# Design review: an antibody Fv against UPF0145 protein ERX55_09280

Target, UPF0145 protein ERX55_09280 from Staphylococcaceae: MNREDVLVVTTESIANHEVVKTIGEVFGITVQSRDMFTDFGAGIRNMFGGEVKSYTTMLENARIEAVDRMQDNALAKGANAVLAVRFDSNMSTEGTSSVVAYGTAVVIQPKA

Starting Fv, numbered sequentially along its heavy (H:) and light (L:) chains, prefixes that target residues never carry: VH: QVQLQQSGPDVVRPGVSVKISCKGSGYTSRHPFMHWVKQSHAKSLEWIGVISLISGGTKYNQKFKGKAAITVDKSSSTAYLELARLTSEDSAIYYCASSLNPGSMDYWGQGTSVTVSS VL: DIVLTQSPATLSVTPGDSVSLSCRASQTVSILLHWYQQKSHESPRLLIKYATTLESGIPSRFSGSGSGTDFTLSINSVETEDFGMYFCQQGKSNPLTFGAGTKLELK

The two are predicted to dock like this:
């Protein structure tokens, strides 16, 4: 079973499935450097397009990595799904941003 | 699973250019950044730069500007490192490494040896 | 450029020993400090990301600690497969930089 096989939902249930084991909370955490995500220096710098696009890309990649790490942690605990997934984000004064994905790791099976 | 396949070793004369390739396979769409790293003098690691496989935008270590050019062929998920005007100082193993976060190097290619000899 | 100073340069140990490798940054890198292992004739391999987060598939005898400027990689009960080079790398500022490495070798 691979990371991508761990089902991730923001709801408390999954259609046509039942929870057979609740394992507990699981987290995925990522930290991003604004310096490394801001406008790559070889291109044209532009306040509207370059800066905004770089920040959006940073947040999208942070979300992806946080979910990937959460799925790995869930899989390590024997889960095949994570329910009620939520995200929390913070910006530090040191030029970093963090994203945490969290939810409830469970084992599900199709309903008969 | 992400795998990075680099082009084979090169032995070249001083003053010539060389172009190294790095092709991703597996689920490479989730790792949009490709780094190049030089390992010389047995162990020393130097970061050359990084390219977005999505946009083609780059960041370089200033030390390698004018020496190295990083490019991408987006249709094949292949990144390239071109080294210009080679000298014996450029003899090294060159690695590509992919990442989701451009500040780290999550998966590494097997390395490409470049030897500059007269 | 942020300079990463690794110490010691070489650690000679017997399997079963517990060791700590130091990495000190010339300025704060927050927790954007990553550790790599490179065995003889192999590519580097990411061990620890964000100073403390163990990568998938890495044995639990490896751990990382620290933030800011002082960082430690610990190996509890070294195994023969652990011998090789260990590098720290900061991911906070361009250019990304590596330490010179610590060689872990059989005593």

All structures and binding outcomes here are computed predictions, untested by experiment.

## Round 1: L:Y50P

Introduced into CDR-L2, L:Y50P leaves predicted affinity about the same. The tyrosine packs against the target's T30, V31 and E65 and hydrogen-bonds to each, whereas proline only grazes R69. H:N101 also trades its bond to the V31 backbone for packing on Q32, and the L:K49 backbone bonds to R69. The contacts do not explain why so much loss is tolerated, and the baseline, the best design so far, stays unchanged.

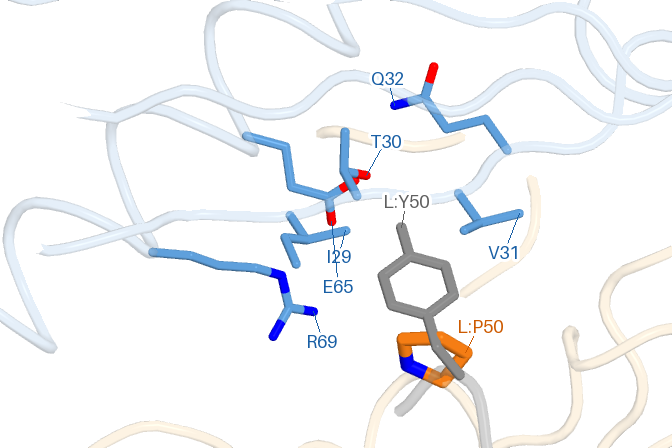
L:Y50P near target T30, V31, E65 and R69, with the old side chain gray, the new one orange and target residues blue. Dashes in these pictures mark polar contacts in a single prediction; the text follows the consensus of the predictions, so the two can differ.

## Round 2: H:T58V

For H:T58V, the model predicts essentially unaltered binding. In CDR-H2, threonine brushes the target loop at F40 and G41, and the similarly shaped valine brushes F40 alone. The hydroxyl appears to matter little, and the baseline stands.

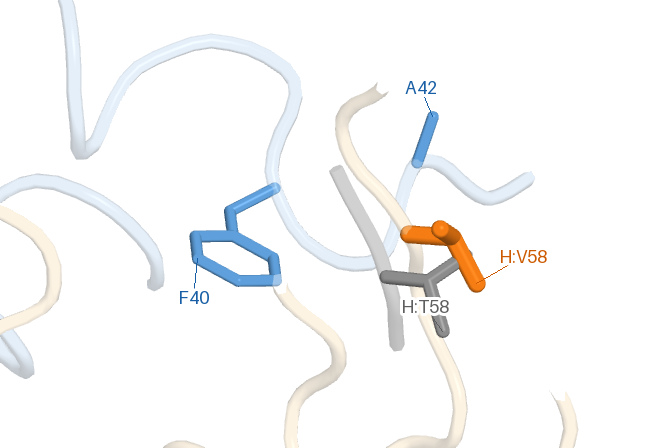
H:T58V with target F40 and A42.

## Round 3: H:Y27G

In silico, H:Y27G is on par with the baseline. This CDR-H1 tyrosine only skims target E4, and glycine makes no lasting contact, so there is probably little to lose. The mutation is not kept.

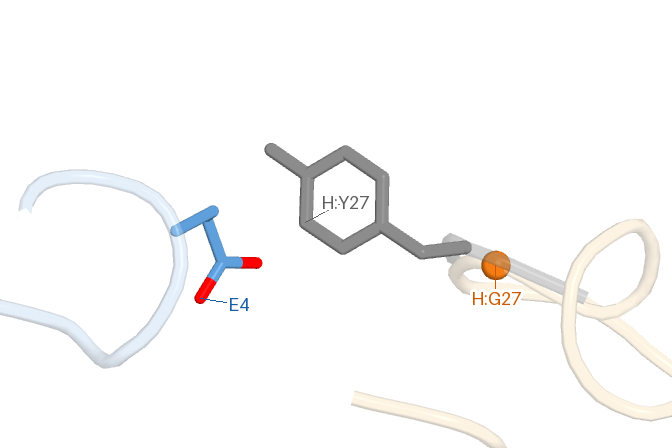
H:Y27G with target E4.

## Round 4: L:G91L and L:N94D

The variant with L:G91L and L:N94D is predicted to bind far less tightly than the baseline, and both are dropped. In CDR-L3, L:G91 lies close to target S33 and M36, while the L:N94 backbone hydrogen-bonds to D35. The variant cannot be placed reliably, so its contacts are unknown. Leucine may crowd the site, or aspartate may repel D35.

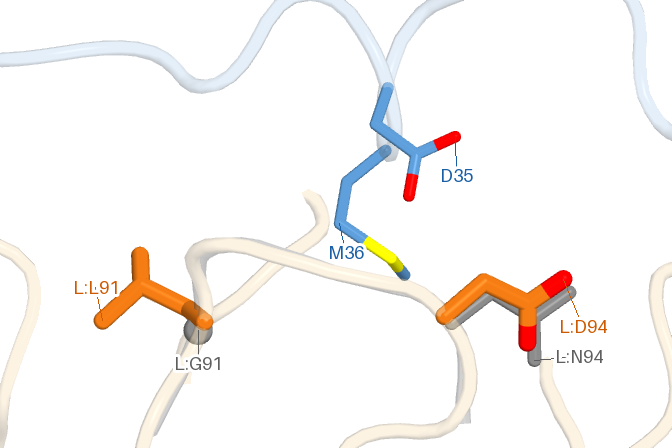
L:G91L and L:N94D laid onto the earlier design's pose, with target D35 and M36.

## Round 5: L:T28F

Placing L:T28F in CDR-L1 conserves predicted affinity. Phenylalanine packs against target E94, which threonine hardly reaches, but a nonpolar ring probably gains little beside a charged loop residue. The baseline is retained.

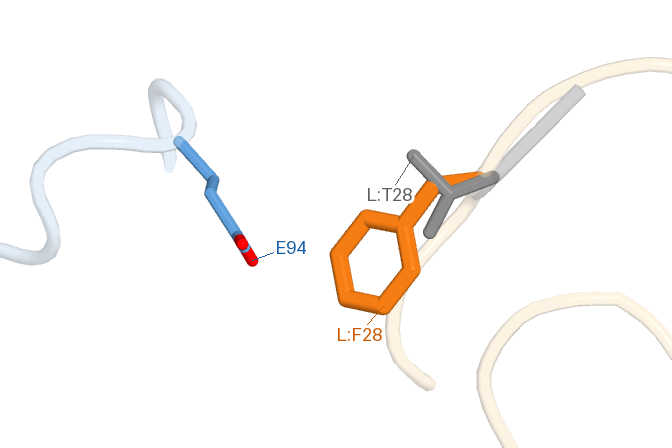
L:T28F with target E94.

## Round 6: L:V29I, L:I31L, L:T53G and L:N94T

With L:V29I, L:I31L, L:T53G and L:N94T, modelled binding improves, and all four enter the baseline. In CDR-L1, position 29 stays off the target and L:L31 preserves the packing on V31. In CDR-L2, L:G53 makes a backbone hydrogen bond to R69, which threonine only grazed. L:T94 gives up the backbone bond to D35 and packs on M36, a plausible partner for its methyl group.

Elsewhere, H:W47 leaves M36, L:Y50 loses its bond to T30, and H:N101 switches from V31 to E65. H:D106 comes near the like-charged E65. No single mutation can be credited with the gain.

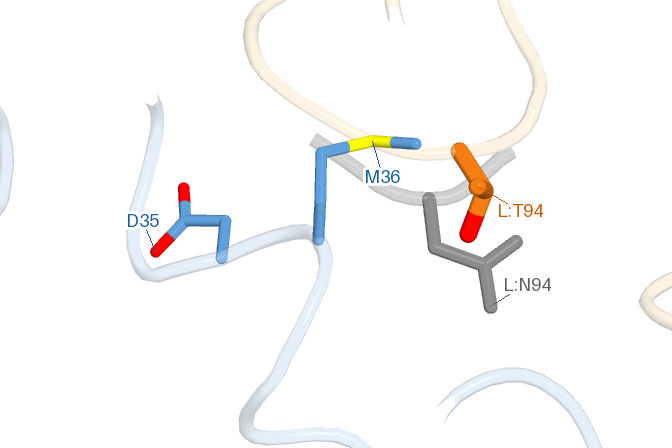
L:N94T with target D35 and M36.

## Round 7: L:E55D and L:L96R

Computed affinity declines with L:E55D and L:L96R, so neither is kept. The CDR-L2 glutamate forms a salt bridge with target R69 that the shorter aspartate fails to make. In CDR-L3, leucine packs on M36, whereas arginine only brushes M36 and D39, and L:T94 loses M36 too. Either loss could outweigh the new contacts, which include H:K59 on D39 and H:P102 on M58.

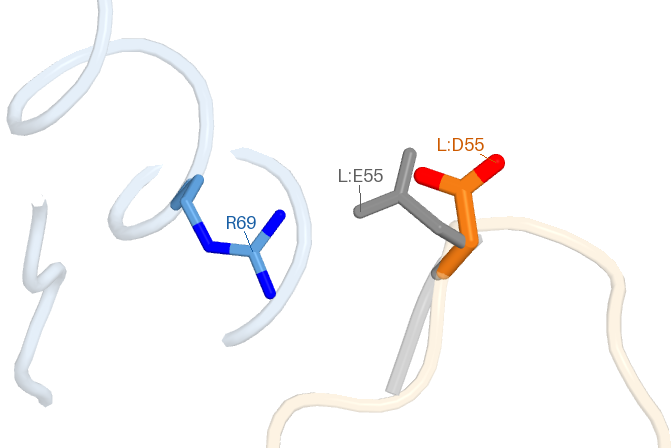
L:E55D with target R69.

## Round 8: H:G103F and L:L31M

The H:G103F and L:L31M variant is expected to bind less tightly than the baseline and is set aside. In CDR-H3, phenylalanine packs on target M36, which glycine scarcely touches, but L:T94 loses M36 and bonds to D39 through its backbone. Methionine largely gives up leucine's hold on V31. The ring may merely displace an existing contact, while V31 may prefer a branched partner.

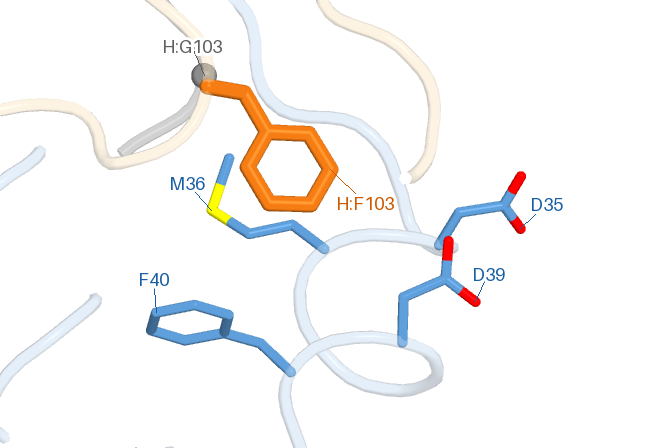
H:G103F with target D35, M36, D39 and F40.

## Round 9: H:S52F, H:G57Y, H:L100K and L:K49Y

Together, H:S52F, H:G57Y, H:L100K and L:K49Y give about the same predicted affinity in a shifted pose, and none is adopted. In CDR-H2, H:F52 packs on target I44, T57 and M58 where serine met M47. H:Y57 covers F40, G43, I44 and M47, far more than glycine did.

In CDR-H3, H:K100 trades leucine's packing on I64 for D68, keeps E65 and makes a backbone bond to N61, but approaches the like-charged R3. Framework L:Y49 still packs on R69, shedding both lysine's repulsion there and its salt bridge to E65. Gains and losses may cancel.

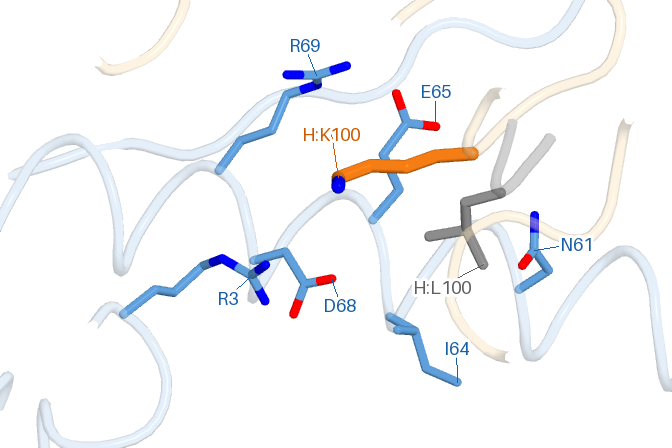
H:L100K with target R3, N61, I64, E65 and D68.

## Round 10: H:Y27N and L:Y50L

The model predicts impaired binding for H:Y27N with L:Y50L, and the baseline holds. Heavy position 27 has no stable target contact before or after. L:L50 still packs on target T30 and R69 but loses tyrosine's packing on V31 and E65 and its hydrogen bond to E65. That loss is the likelier cause, yet proline was tolerated here in an earlier background, so tyrosine cannot be called essential.

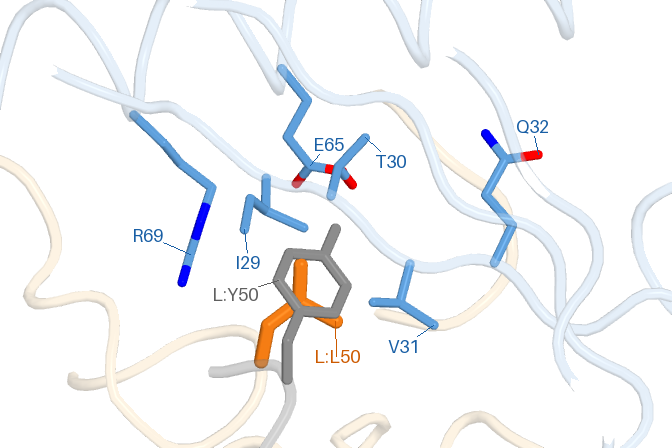
L:Y50L with target T30, V31, E65 and R69.

## Round 11: H:L100Y and L:L32E

In silico, H:L100Y with L:L32E falls far below the baseline, and the pair is discarded. H:L100 packs on the target helix at I64 and E65, and L:L32, in CDR-L1, on the strand at V31 and S33. No dependable pose emerges for the variant. Tyrosine may be too bulky for the helix face, or glutamate may bury a charge against V31.

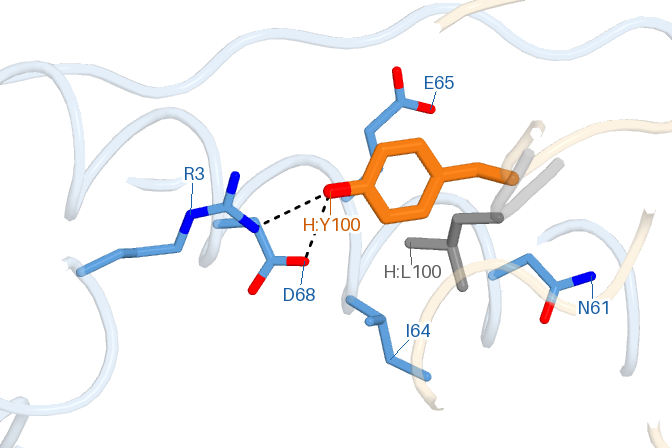
H:L100Y with target N61, I64, E65 and D68.

## Round 12: H:I51W, H:N101T, L:T28R and L:T94V

Combining H:I51W, H:N101T, L:T28R and L:T94V yields a variant predicted to bind about as tightly as the baseline, which stays in place. Position 51 in CDR-H2 remains off the target, although nearby H:I54 gains packing on S54, T57 and M58. H:T101 loses asparagine's packing on N61 and its bond to E65, perhaps offset by a new salt bridge from L:R28 to E94. L:V94 packs on M36 as threonine does, suggesting that this contact needs no hydroxyl.

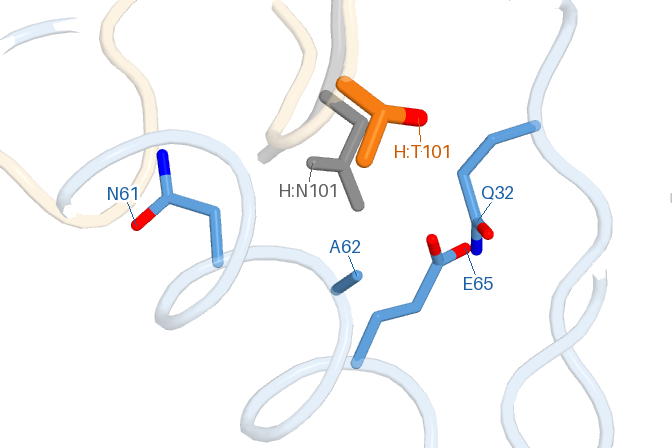
H:N101T with target Q32, N61 and E65.

## Round 13: H:S52N, H:G57S, L:L32V and L:K92F

Introducing H:S52N, H:G57S, L:L32V and L:K92F compromises predicted affinity, and none is carried forward. Both CDR-H2 positions move from the vicinity of target M47 to pack on F40. The shorter L:V32 holds V31 but loses S33. In CDR-L3, L:F92 keeps the backbone bond to S33 and the packing on T96, but cannot reproduce lysine's salt bridge with D35. The light-chain losses are plausible causes, though neither is isolated.

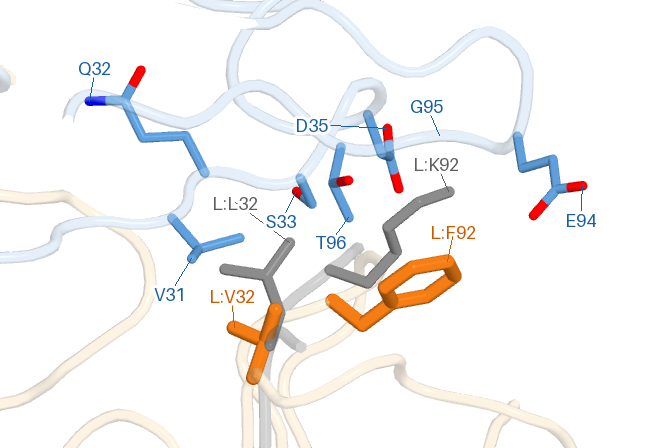
L:K92F and L:L32V with target V31, S33, D35 and T96.

## Round 14: H:F33Y

For H:F33Y, modelled binding improves, and the mutation joins the baseline. This CDR-H1 ring moves from target M47 and F48 to F40. H:N101 returns from E65 to the V31 backbone, and L:Y50 regains its bond to T30. The added hydroxyl has no evident hydrogen-bond partner on the target, so the benefit may come from how the ring seats and how the interface settles around it.

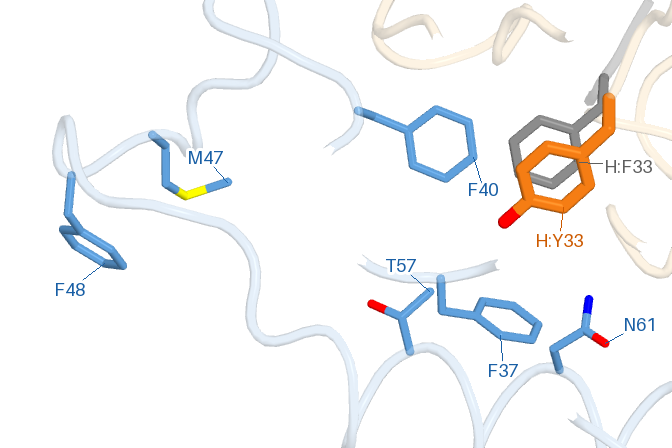
H:F33Y with target F37, F40, M47 and F48.

## Round 15: L:L54R

The computed affinity of L:L54R is level with the baseline, so it is not kept. Leucine and arginine alike only skim target R69 from CDR-L2, while the backbone bond from L:G53 to R69 reappears. The side chain probably lies too far out for its charge to matter.

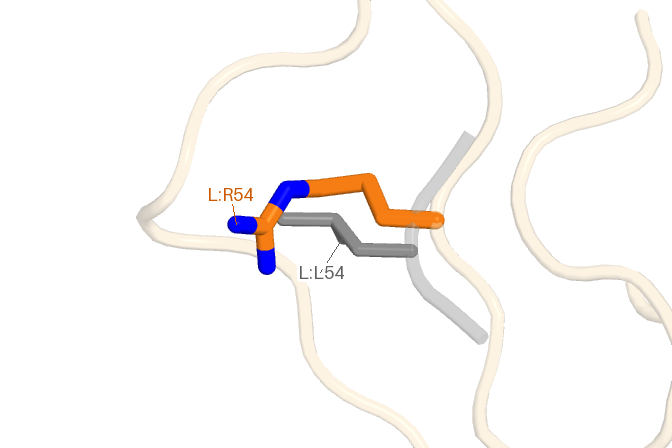
L:L54R, with no target residue close enough to be drawn.

## Round 16: H:I54K and H:L100I

The variant carrying H:I54K and H:L100I is predicted to bind more tightly and becomes the baseline. Position 54 in CDR-H2 has no persistent target contact either way. H:I100 keeps leucine's backbone bond to N61 and packing on I64 and E65, and adds packing on N61. L:S56 reaches D72 and H:R30 moves clear of the like-charged R3, although L:Y50 loses its bond to T30. Isoleucine's branching may fit the helix better, but a contribution from lysine cannot be excluded.

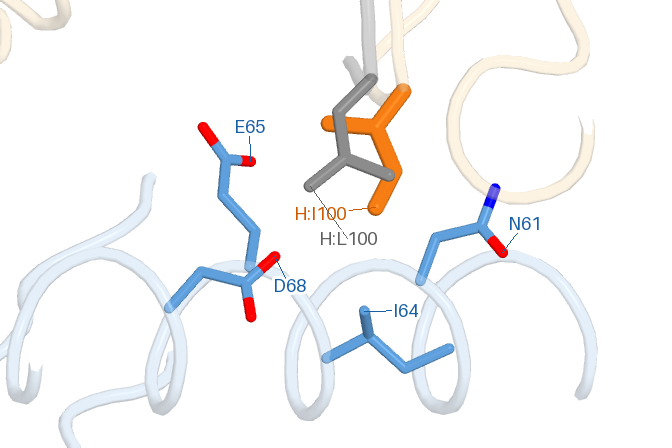
H:L100I with target N61, I64, E65 and D68.

## The resulting design

The best design carries H:F33Y, H:I54K, H:L100I, L:V29I, L:I31L, L:T53G and L:N94T. It is predicted to bind far better than the starting Fv, with a confidently modelled interface.

Final sequence: VH: QVQLQQSGPDVVRPGVSVKISCKGSGYTSRHPYMHWVKQSHAKSLEWIGVISLKSGGTKYNQKFKGKAAITVDKSSSTAYLELARLTSEDSAIYYCASSINPGSMDYWGQGTSVTVSS VL: DIVLTQSPATLSVTPGDSVSLSCRASQTISLLLHWYQQKSHESPRLLIKYATGLESGIPSRFSGSGSGTDFTLSINSVETEDFGMYFCQQGKSTPLTFGAGTKLELK

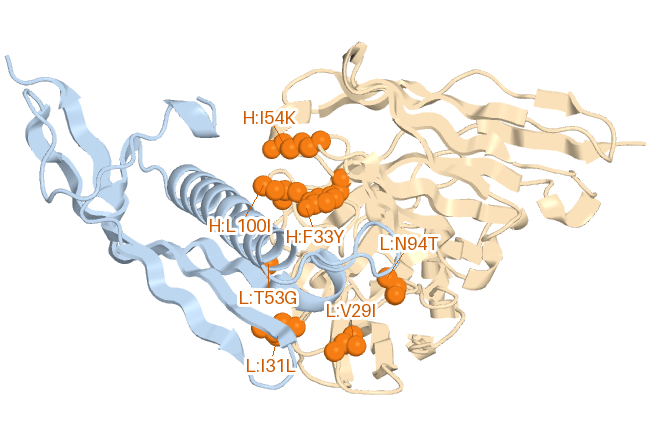
The final complex, with the target pale blue, the binder pale orange and side chains that differ from the start as orange spheres.

## What the target wants

The predictions favor nonpolar cover for the target's M36, F37 and F40, supplied by a tyrosine at H:33, proline at H:102, leucine at L:96 and threonine or valine at L:94. H:K59 adds packing and bonds to the D35 and T38 backbones. The strand from T30 to S33 suits leucines at L:31 and L:32, with L:Y50 bridging to the helix and L:K92 lying near D35 and E94.

Along that helix, the models favor a branched aliphatic residue at H:100, against N61, I64 and E65, surrounded by complementary charges: H:R30 for D68, L:K49 for E65, and glutamate at L:55, long enough to reach R69.

They argue against charge at the packing positions L:32 and L:96, an acid at L:94, bulk at L:91, H:100 or H:103, and removing the salt bridges at L:55 or L:92. Each warning is an inference from combined mutations. Single changes at the margins, at H:27, H:58, L:28 and L:54, bring no predicted gain.